The target is a DUF306 domain-containing protein.

Target sequence: MKPSLALFASAALILGGCASQETTLETEQAYQVDWVGAQPTMDYSHISLTFDGQGRAFGNGGCNHWFASYTLQDDLLQFGAIGSTRRLCAAEIMEQERRFLALLQSVQHWDISPSDELRLWPAEGKPLRLVPEHD

Starting minibinder: MLAKATVNYDEFKELLEKVGFEHLEKAAKLLKKRGLDKENEFTASIERDSDNDIYIFATTPDGEQHVFVEDKRGVEEIEFLQ

This is the structural model for those sequences.
Amino acid sequence: MKPSLALFASAALILGGCASQETTLETEQAYQVDWVGAQPTMDYSHISLTFDGQGRAFGNGGCNHWFASYTLQDDLLQFGAIGSTRRLCAAEIMEQERRFLALLQSVQHWDISPSDELRLWPAEGKPLRLVPEHD
Amino acid sequence: MLAKATVNYDEFKELLEKVGFEHLEKAAKLLKKRGLDKENEFTASIERDSDNDIYIFATTPDGEQHVFVEDKRGVEEIEFLQ
């Protein structure tokens, strides 16, 4: 039996008309990470995260691509072991990437801030703060 | 999601071409090293990140998942060493 000709290009990142609901984590939405705990990300780096809605999260850590499985129940969010590519970049970018991946691995829950930032919280300390990519 | 299908090796290469994956032979070699050849079917999911780089999630018949990423520099496998 042939696979269906199910090429679903593009799908559209369609968030038609509705604002994000605060109780629902958006999937198939690319986010940029603006803060890793107490430190803003460097302007010339790009840290990104997408949840695929099928238990996989992926993106860029500034230098390397990363992937992890995740589980989600209400506001509880946990990532499995995080894998990455193994490229070398400037030391400060590698250190920011390391901090990002470490904090990501420690995330336990999420929420949406009053300013519509996605926040991913560890048990203790400051969160990852993310905004939807639209620039 | 750019694509999701159960494919063999030849169908996989056609799928990559359709989604604009440029390093077809390198991706095929990486999959072949993981036992994904013309004699096997596997599940492939393909996603694009915000940098327009392409992720390939390949699940072997025995349930192992392998992840590859193409960017402008080429194709690499995501590793969980460390």

All structures here are computed, and every effect on binding is inferred from those models rather than measured.

## Trial 1: Positions 48 and 49

What do Arg48→Ile and Asp49→Asn do in the binder's second strand?

Prediction: Binding is about the same, and neither edit is kept. Arg48 only grazes target Phe58, and isoleucine makes no lasting contact. Asn49 lies more loosely against that ring than aspartate does, which suggests these contacts contribute little.

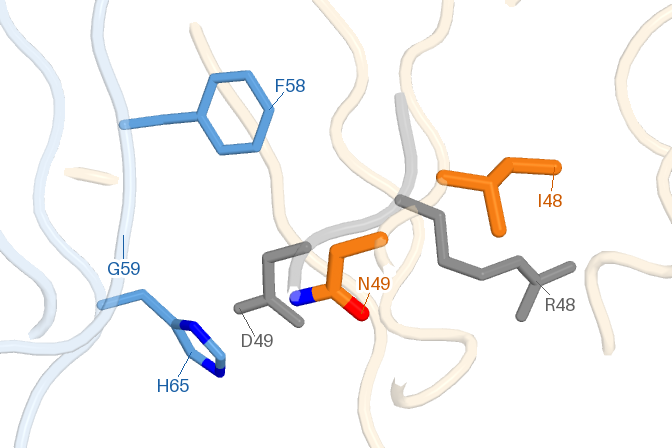
Arg48→Ile and Asp49→Asn near target Phe58, Gly59 and His65, with old side chains gray, new ones orange and target residues blue. Dashes in these pictures mark polar contacts in a single prediction; a bond that most other predictions lack is treated as absent in the text.

## Trial 2: Positions 69 and 73

How does the binder fare with Val69→Tyr in strand 4 and Arg73→Thr in the next loop?

Prediction: It binds far worse, so both edits are dropped. Val69 originally rests on target His65, and Arg73 on target Arg87 despite their like charges. The variant has no reliable docked structure. Tyrosine may crowd the histidine, but that is a guess.

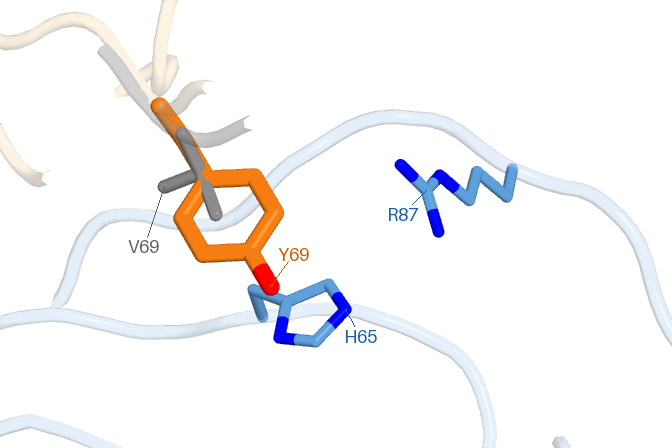
Val69→Tyr with target His65 and Arg87.

## Trial 3: Positions 61 and 79

What follows from the loop edits Pro61→Lys and Glu79→Val?

Prediction: Little changes, and the starting sequence remains the working design. Binder position 61 stays clear of the target. Val79 gives up glutamate's salt bridge to target Arg86, but still lies against it and keeps the backbone hydrogen bond to target Ser84. The salt bridge appears dispensable.

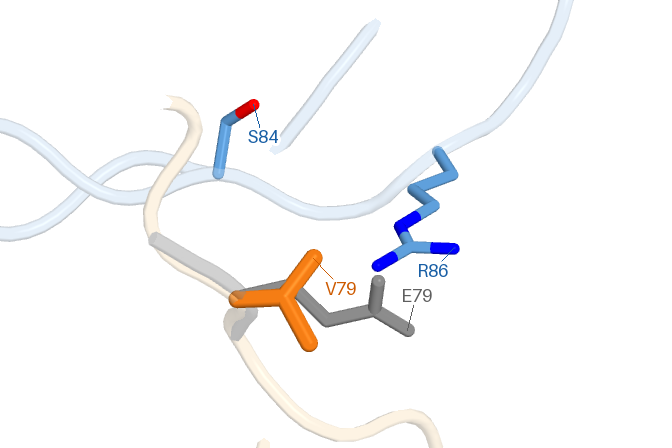
Glu79→Val with target Ser84 and Arg86.

## Trial 4: Positions 47 and 55

What happens with Glu47→Tyr in strand 2 and Tyr55→Phe in strand 3?

Prediction: This variant binds better and becomes the working design. Glu47 sits uncomfortably near the target's acidic Glu28 and Asp52. Tyrosine removes that like charge and lies against Asp52 as well as target Phe58. Phe55 loses the hydroxyl that hydrogen-bonds to target Gly59 and His65, yet its ring still covers both, along with Phe58. Hydrogen bonds also appear from binder Asp51 to target Asn60 and from binder Gln65 to target Arg56. Relief of repulsion is a plausible cause, though neither edit is tested alone.

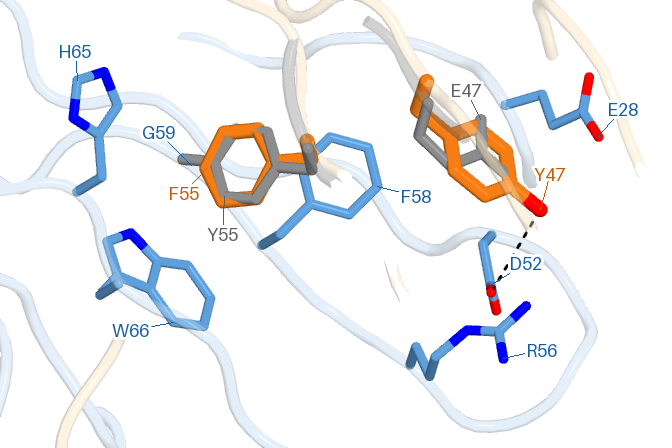
Glu47→Tyr and Tyr55→Phe among target Glu28, Asp52, Phe58, Gly59 and His65.

## Trial 5: Positions 45 and 77

How do Ser45→Lys in strand 2 and Glu77→Lys in strand 5 affect binding?

Prediction: Binding is far worse, and the pair is discarded. Ser45 hydrogen-bonds to target Arg56, whereas lysine bonds to target Gln54 and brings a positive charge close to the arginine. Lys77 loses glutamate's faint touch on target Ser84 and Thr85. Repulsion at Arg56 may contribute to the decline.

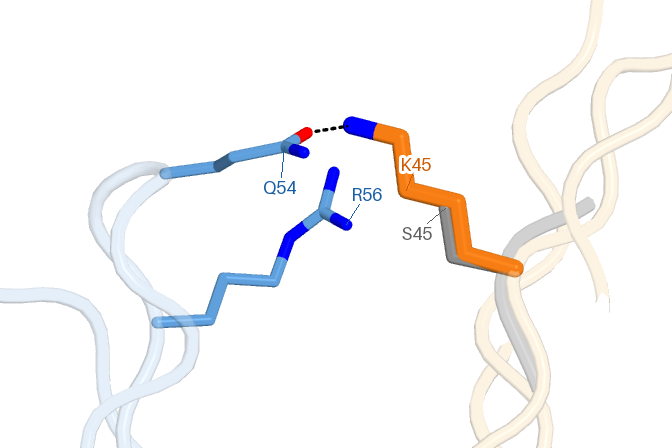
Ser45→Lys with target Gln54 and Arg56.

## Trial 6: Positions 50 and 65

What comes of Ser50→Leu in a loop and Gln65→Asn in strand 4?

Prediction: The design binds worse, and neither edit stays. Leu50 trades serine's hydrogen bond to target Glu133 for packing against that residue and target Ala30 and His46. Asn65 keeps the hydrogen bond to target Arg56 and also meets target Phe67. The added contact doesn't pay, perhaps because leucine suits this largely polar patch poorly.

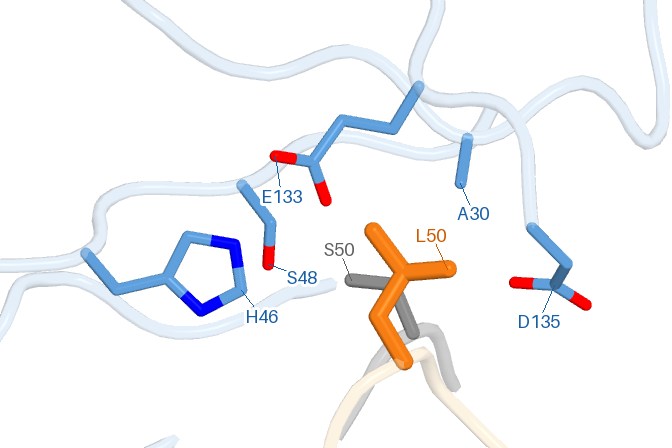
Ser50→Leu with target Ala30, His46 and Glu133.

## Trial 7: Positions 76, 78 and 79

What do Glu76→Leu, Ile78→Ala and Glu79→Val do in strand 5 and the binder's tail?

Prediction: Together they bind better, and all are carried forward. Leu76 lies on target Thr85 and Arg87, as glutamate does. Ala78 gives up isoleucine's reach to target Trp66 and Gly83, keeps Phe67 and Ser84, and adds Thr85. Val79 again loses the salt bridge to target Arg86 while holding the backbone bond to Ser84.

Further along, binder Leu81 gains a backbone hydrogen bond to target Ile82. A smaller residue at 78 may let the tail settle along this target loop. Since Val79 makes little difference in trial 3, the other edits are likelier contributors.

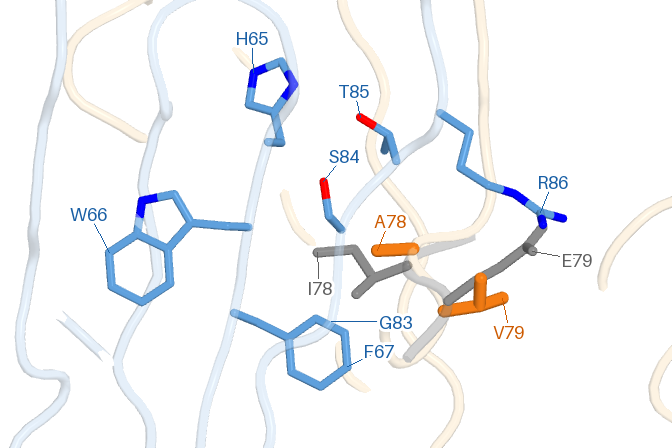
Ile78→Ala and Glu79→Val with target Trp66, Phe67 and the stretch from Gly83 to Arg86.

## Trial 8: Positions 73 and 78

What is the effect of the loop edits Arg73→Lys and Ala78→Glu?

Prediction: The binder does far worse, leaving the working design unchanged. Lys73 loses arginine's contact with target Arg87. Glu78 leaves target Phe67 and Ser84 and only brushes Thr85, while binder Val79 moves onto Phe67. The tail seems to shift, possibly to keep a charge off the aromatic ring.

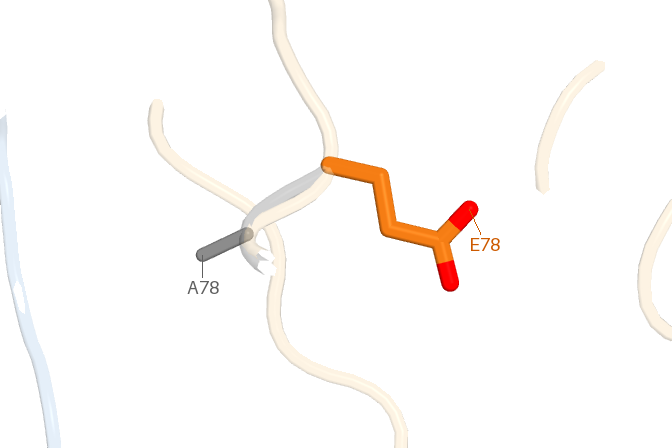
Ala78→Glu, with the old binder laid onto the new pose and no target residue close enough to draw.

## Trial 9: Positions 78 and 80

How does the tail respond to Ala78→Ile and Phe80→Ser?

Prediction: Binding is worse, so the edits are set aside. Ile78 reaches more of the target than alanine, including His65 and Trp66. Ser80, however, cannot replace phenylalanine's packing on target Phe67 and Ala81, and only skims nearby loop residues. Losing the ring is a likely cost, though isoleucine may share the blame.

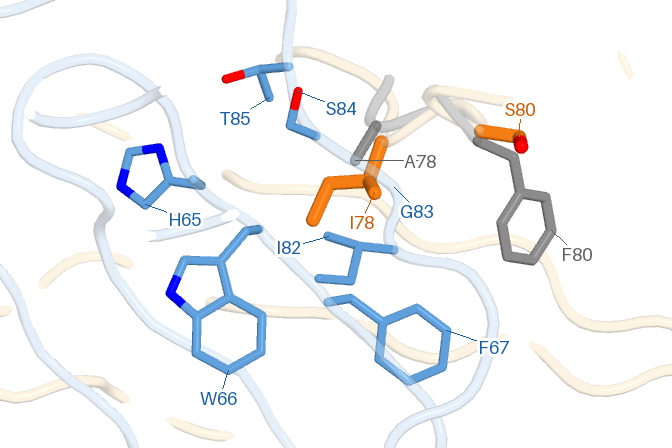
Ala78→Ile and Phe80→Ser with target His65, Trp66, Phe67 and Ile82 through Thr85.

## Trial 10: Positions 53 and 65

What results from Asp53→Asn in strand 3 and Gln65→Leu in strand 4?

Prediction: Binding is better, making this the new working design. Asn53 stays against target His65 without aspartate's hydrogen bond, and binder Asp71 now bonds to that histidine. Gln65 by this stage hardly meets target Arg56 and Phe67, while leucine rests on both. A nonpolar side chain plausibly suits the ring and the arginine's hydrocarbon stem, although the gain belongs to the pair.

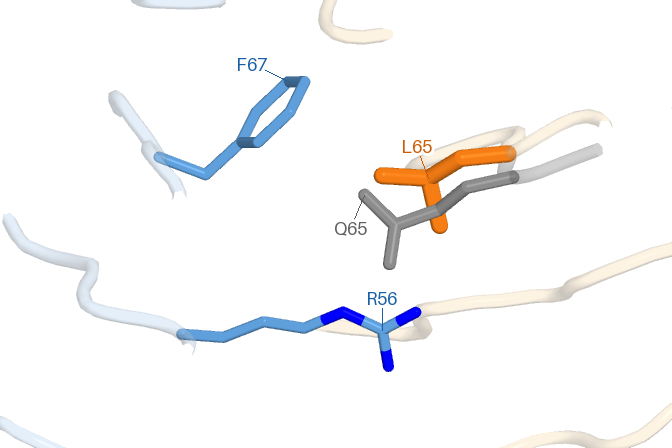
Gln65→Leu with target Arg56 and Phe67.

## Trial 11: Positions 69 and 78

What happens when Val69→His in strand 4 accompanies Ala78→Gln in the tail?

Prediction: The variant binds far worse and is not kept. Valine's contact with target His65 and alanine's with target Phe67, Ser84 and Thr85 give way to a complex that cannot be modelled confidently. Both replacements are larger and more polar, so crowding is one possible explanation.

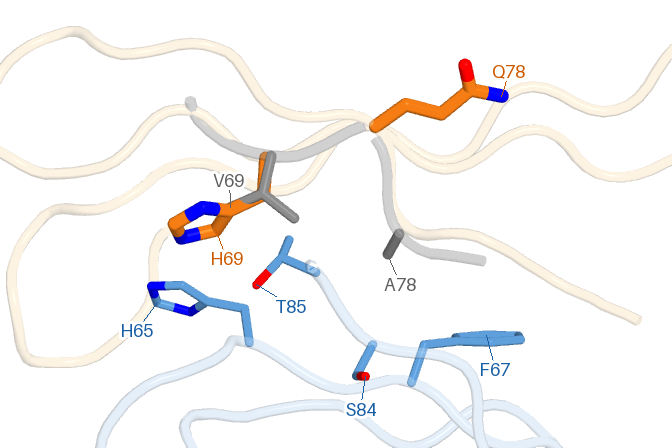
Val69→His and Ala78→Gln with target His65, Phe67, Ser84 and Thr85.

## Trial 12: Positions 65, 80 and 81

How do Leu65→Glu in strand 4 and the tail edits Phe80→Asp and Leu81→Val play out?

Prediction: Far worse binding follows, and none is retained. Glu65 forms a salt bridge with target Arg56 but leaves target Phe67, as does Asp80. The backbone bond from the tail to target Ile82 disappears, and Asp80 takes up one with target Ser84, suggesting that the tail has slipped. The salt bridge apparently cannot offset these losses.

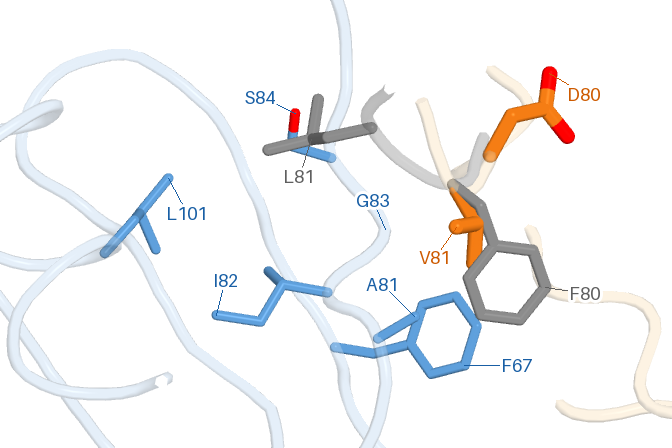
Phe80→Asp and Leu81→Val with target Phe67, Ala81 through Ser84, and Leu101.

## Trial 13: Positions 67 and 80

What do Val67→Gln in strand 4 and Phe80→Trp in the tail change?

Prediction: They make binding worse, and the working design stands. Gln67 still touches target Phe67, but with a polar side chain. Trp80 lies along target Ala81, Ile82 and Gly83 and no longer meets Phe67, which binder Leu65 also leaves. The nonpolar cover over that ring probably suffers.

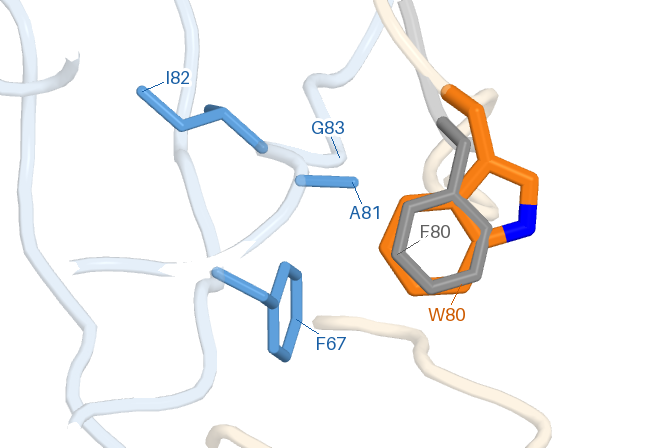
Phe80→Trp with target Phe67, Ala81, Ile82 and Gly83.

## Trial 14: Positions 65, 76 and 80

What is the combined effect of Leu65→Arg, Leu76→Met and Phe80→His?

Prediction: This design binds worse and is dropped. On strand 4, Arg65 loses leucine's hold on target Arg56 and Phe67, perhaps repelled by the arginine. Met76 keeps target Thr85 and adds Arg87. His80 preserves the contacts with target Phe67 and Ala81, though it is more polar. Position 65 shows the clearest loss.

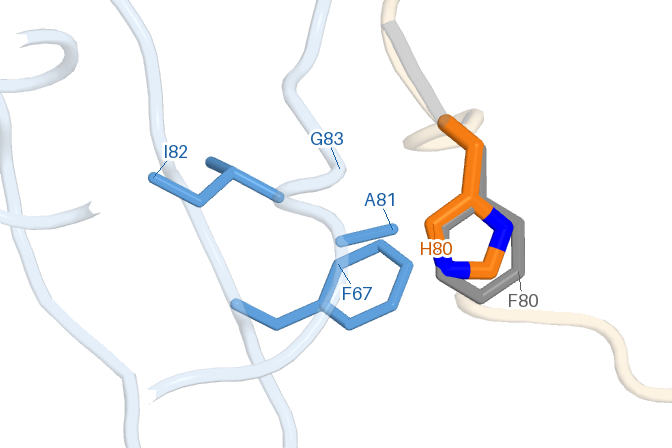
Phe80→His with target Phe67, Ala81, Ile82 and Gly83.

## Trial 15: Positions 71 and 81

How does the binder take Asp71→Trp in strand 4 and Leu81→Phe in the tail?

Prediction: It binds far worse, so neither edit survives. Asp71 hydrogen-bonds to target His65 and forms a salt bridge with target Arg87, while Leu81 lies on target Ile82 and Ser84. Tryptophan cannot supply the negative charge, but with no dependable model of the variant complex, the cause remains uncertain.

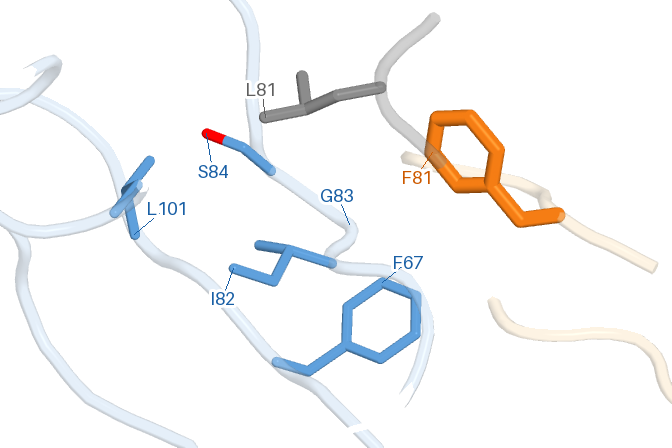
Leu81→Phe, laid onto the earlier design's pose, with target Phe67, Ile82, Ser84 and Leu101.

## Trial 16: Positions 50 and 67

What follows from Ser50→Arg in a loop and Val67→Ala in strand 4?

Prediction: Binding comes out worse, and both edits are left behind. Arg50 replaces serine's hydrogen bond with salt bridges to target Glu133 and Asp135, while binder Asp51 loses its bond to target His46. Ala67 still touches target Phe67 with a smaller side chain. Salt bridges at the target's chain end may be worth less than the packing and hydrogen bonding given up.

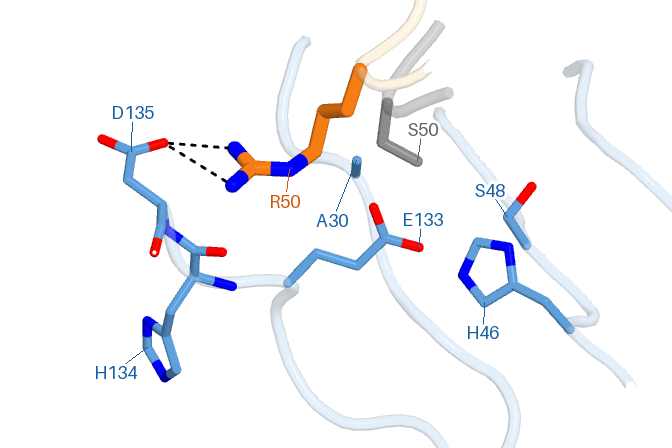
Ser50→Arg with target His46, Glu133, His134 and Asp135.

## Trial 17: Positions 59 and 79

What do Thr59→Val in strand 3 and Val79→Lys in the tail do?

Prediction: Binding is essentially unchanged, and the working design stays. Val59 lacks threonine's hydroxyl and loses its hydrogen bond to target Arg56 at little apparent cost. Lys79 keeps the bond to target Ser84. That bond uses the backbone, which may explain why glutamate, valine and lysine are all tolerated.

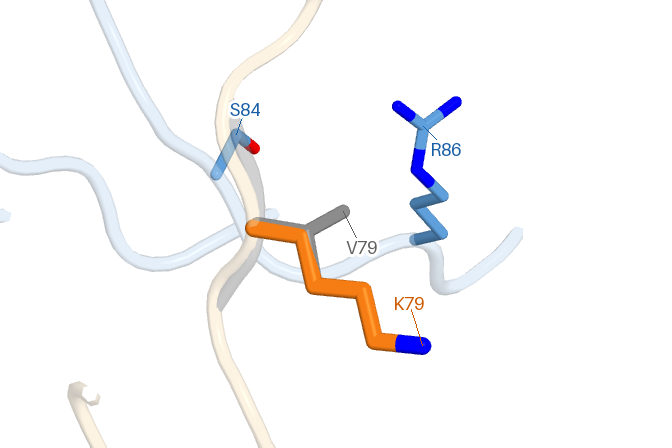
Val79→Lys with target Ser84 and Arg86.

## Trial 18: Positions 4 and 71

What comes of Lys4→Leu in strand 1 and Asp71→Gln in strand 4?

Prediction: Binding is far worse, and the edits are discarded. Either residue at binder position 4 only grazes target Gln54. Gln71 loses both the hydrogen bond to target His65 and the salt bridge to target Arg87, and binder Ala78 leaves target Phe67 and Ser84. This suggests that Asp71 helps anchor the interface.

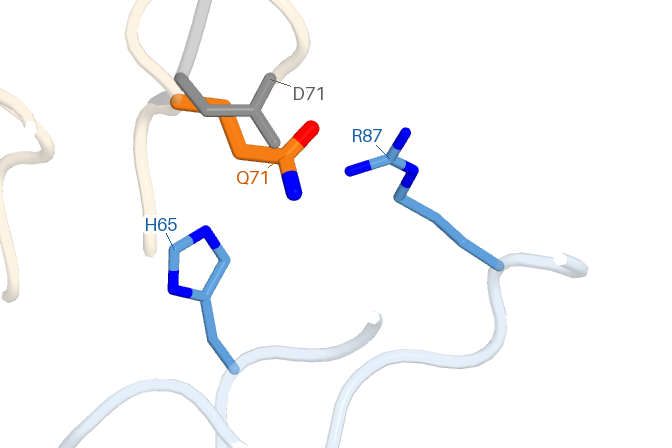
Asp71→Gln with target His65 and Arg87.

## Trial 19: Positions 4 and 67

What happens with Lys4→Asp in strand 1 and Val67→Phe in strand 4?

Prediction: The variant binds far worse and is not adopted. Asp4 turns a faint contact with target Gln54 into a hydrogen bond, and the binder's new Phe67 meets the target's Phe67, as valine does. These contacts don't explain the drop, though the larger ring may fit poorly.

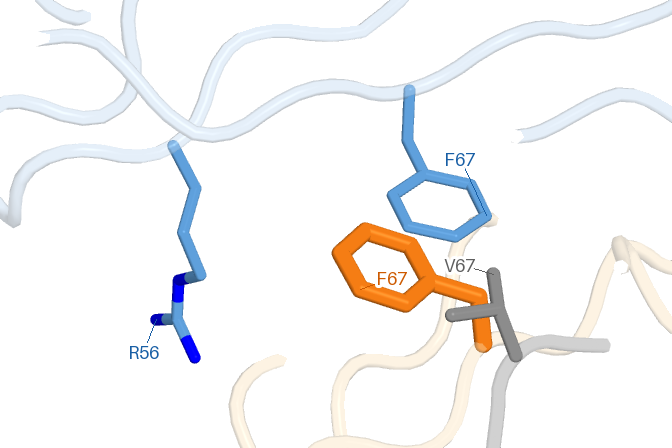
Val67→Phe with target Arg56 and Phe67.

## The overall best

The design from trial 10 is predicted to bind far better than the start, with a confidently modelled interface. It carries Glu47→Tyr, Asp53→Asn, Tyr55→Phe, Gln65→Leu, Glu76→Leu, Ile78→Ala and Glu79→Val.

Final sequence: MLAKATVNYDEFKELLEKVGFEHLEKAAKLLKKRGLDKENEFTASIYRDSDNNIFIFATTPDGELHVFVEDKRGVLEAVFLQ

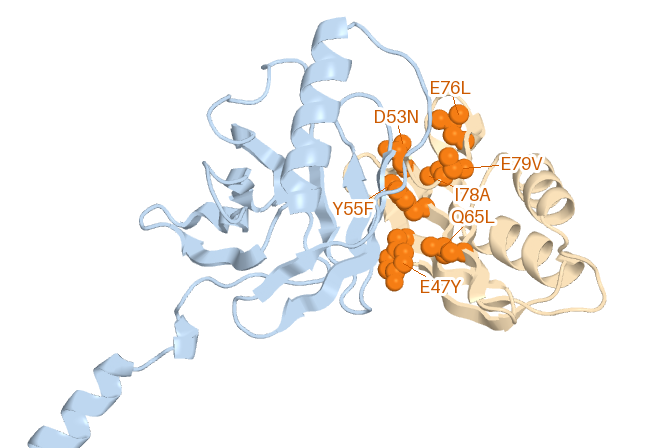
The final complex, with the target pale blue, the binder pale orange and side chains that differ from the start shown as orange spheres.

## What this target wants

The predictions favor a close nonpolar fit around target Phe67, supplied by binder Phe57, Leu65, Val67, Ala78 and Phe80. They also favor aromatic binder residues at 47 and 55 over target Phe58, a compact Val69 on target His65, and Asp71 linking that histidine to target Arg87. The binder's tail follows the target's loop through Leu76 on Thr85 and backbone bonds from positions 79 and 81 to Ser84 and Ile82. Position 79 accepts varied side chains, while a small, polar Ser50 appears to suit target Glu133.

Because edits come in groups, the cautions for individual positions are inferences. The predictions argue against charges at binder positions 65, 78 and 80, positive residues beside target Arg56, bulky rings at binder positions 67 and 69, and replacing Asp71. They give no support to trading close nonpolar packing for extra salt bridges.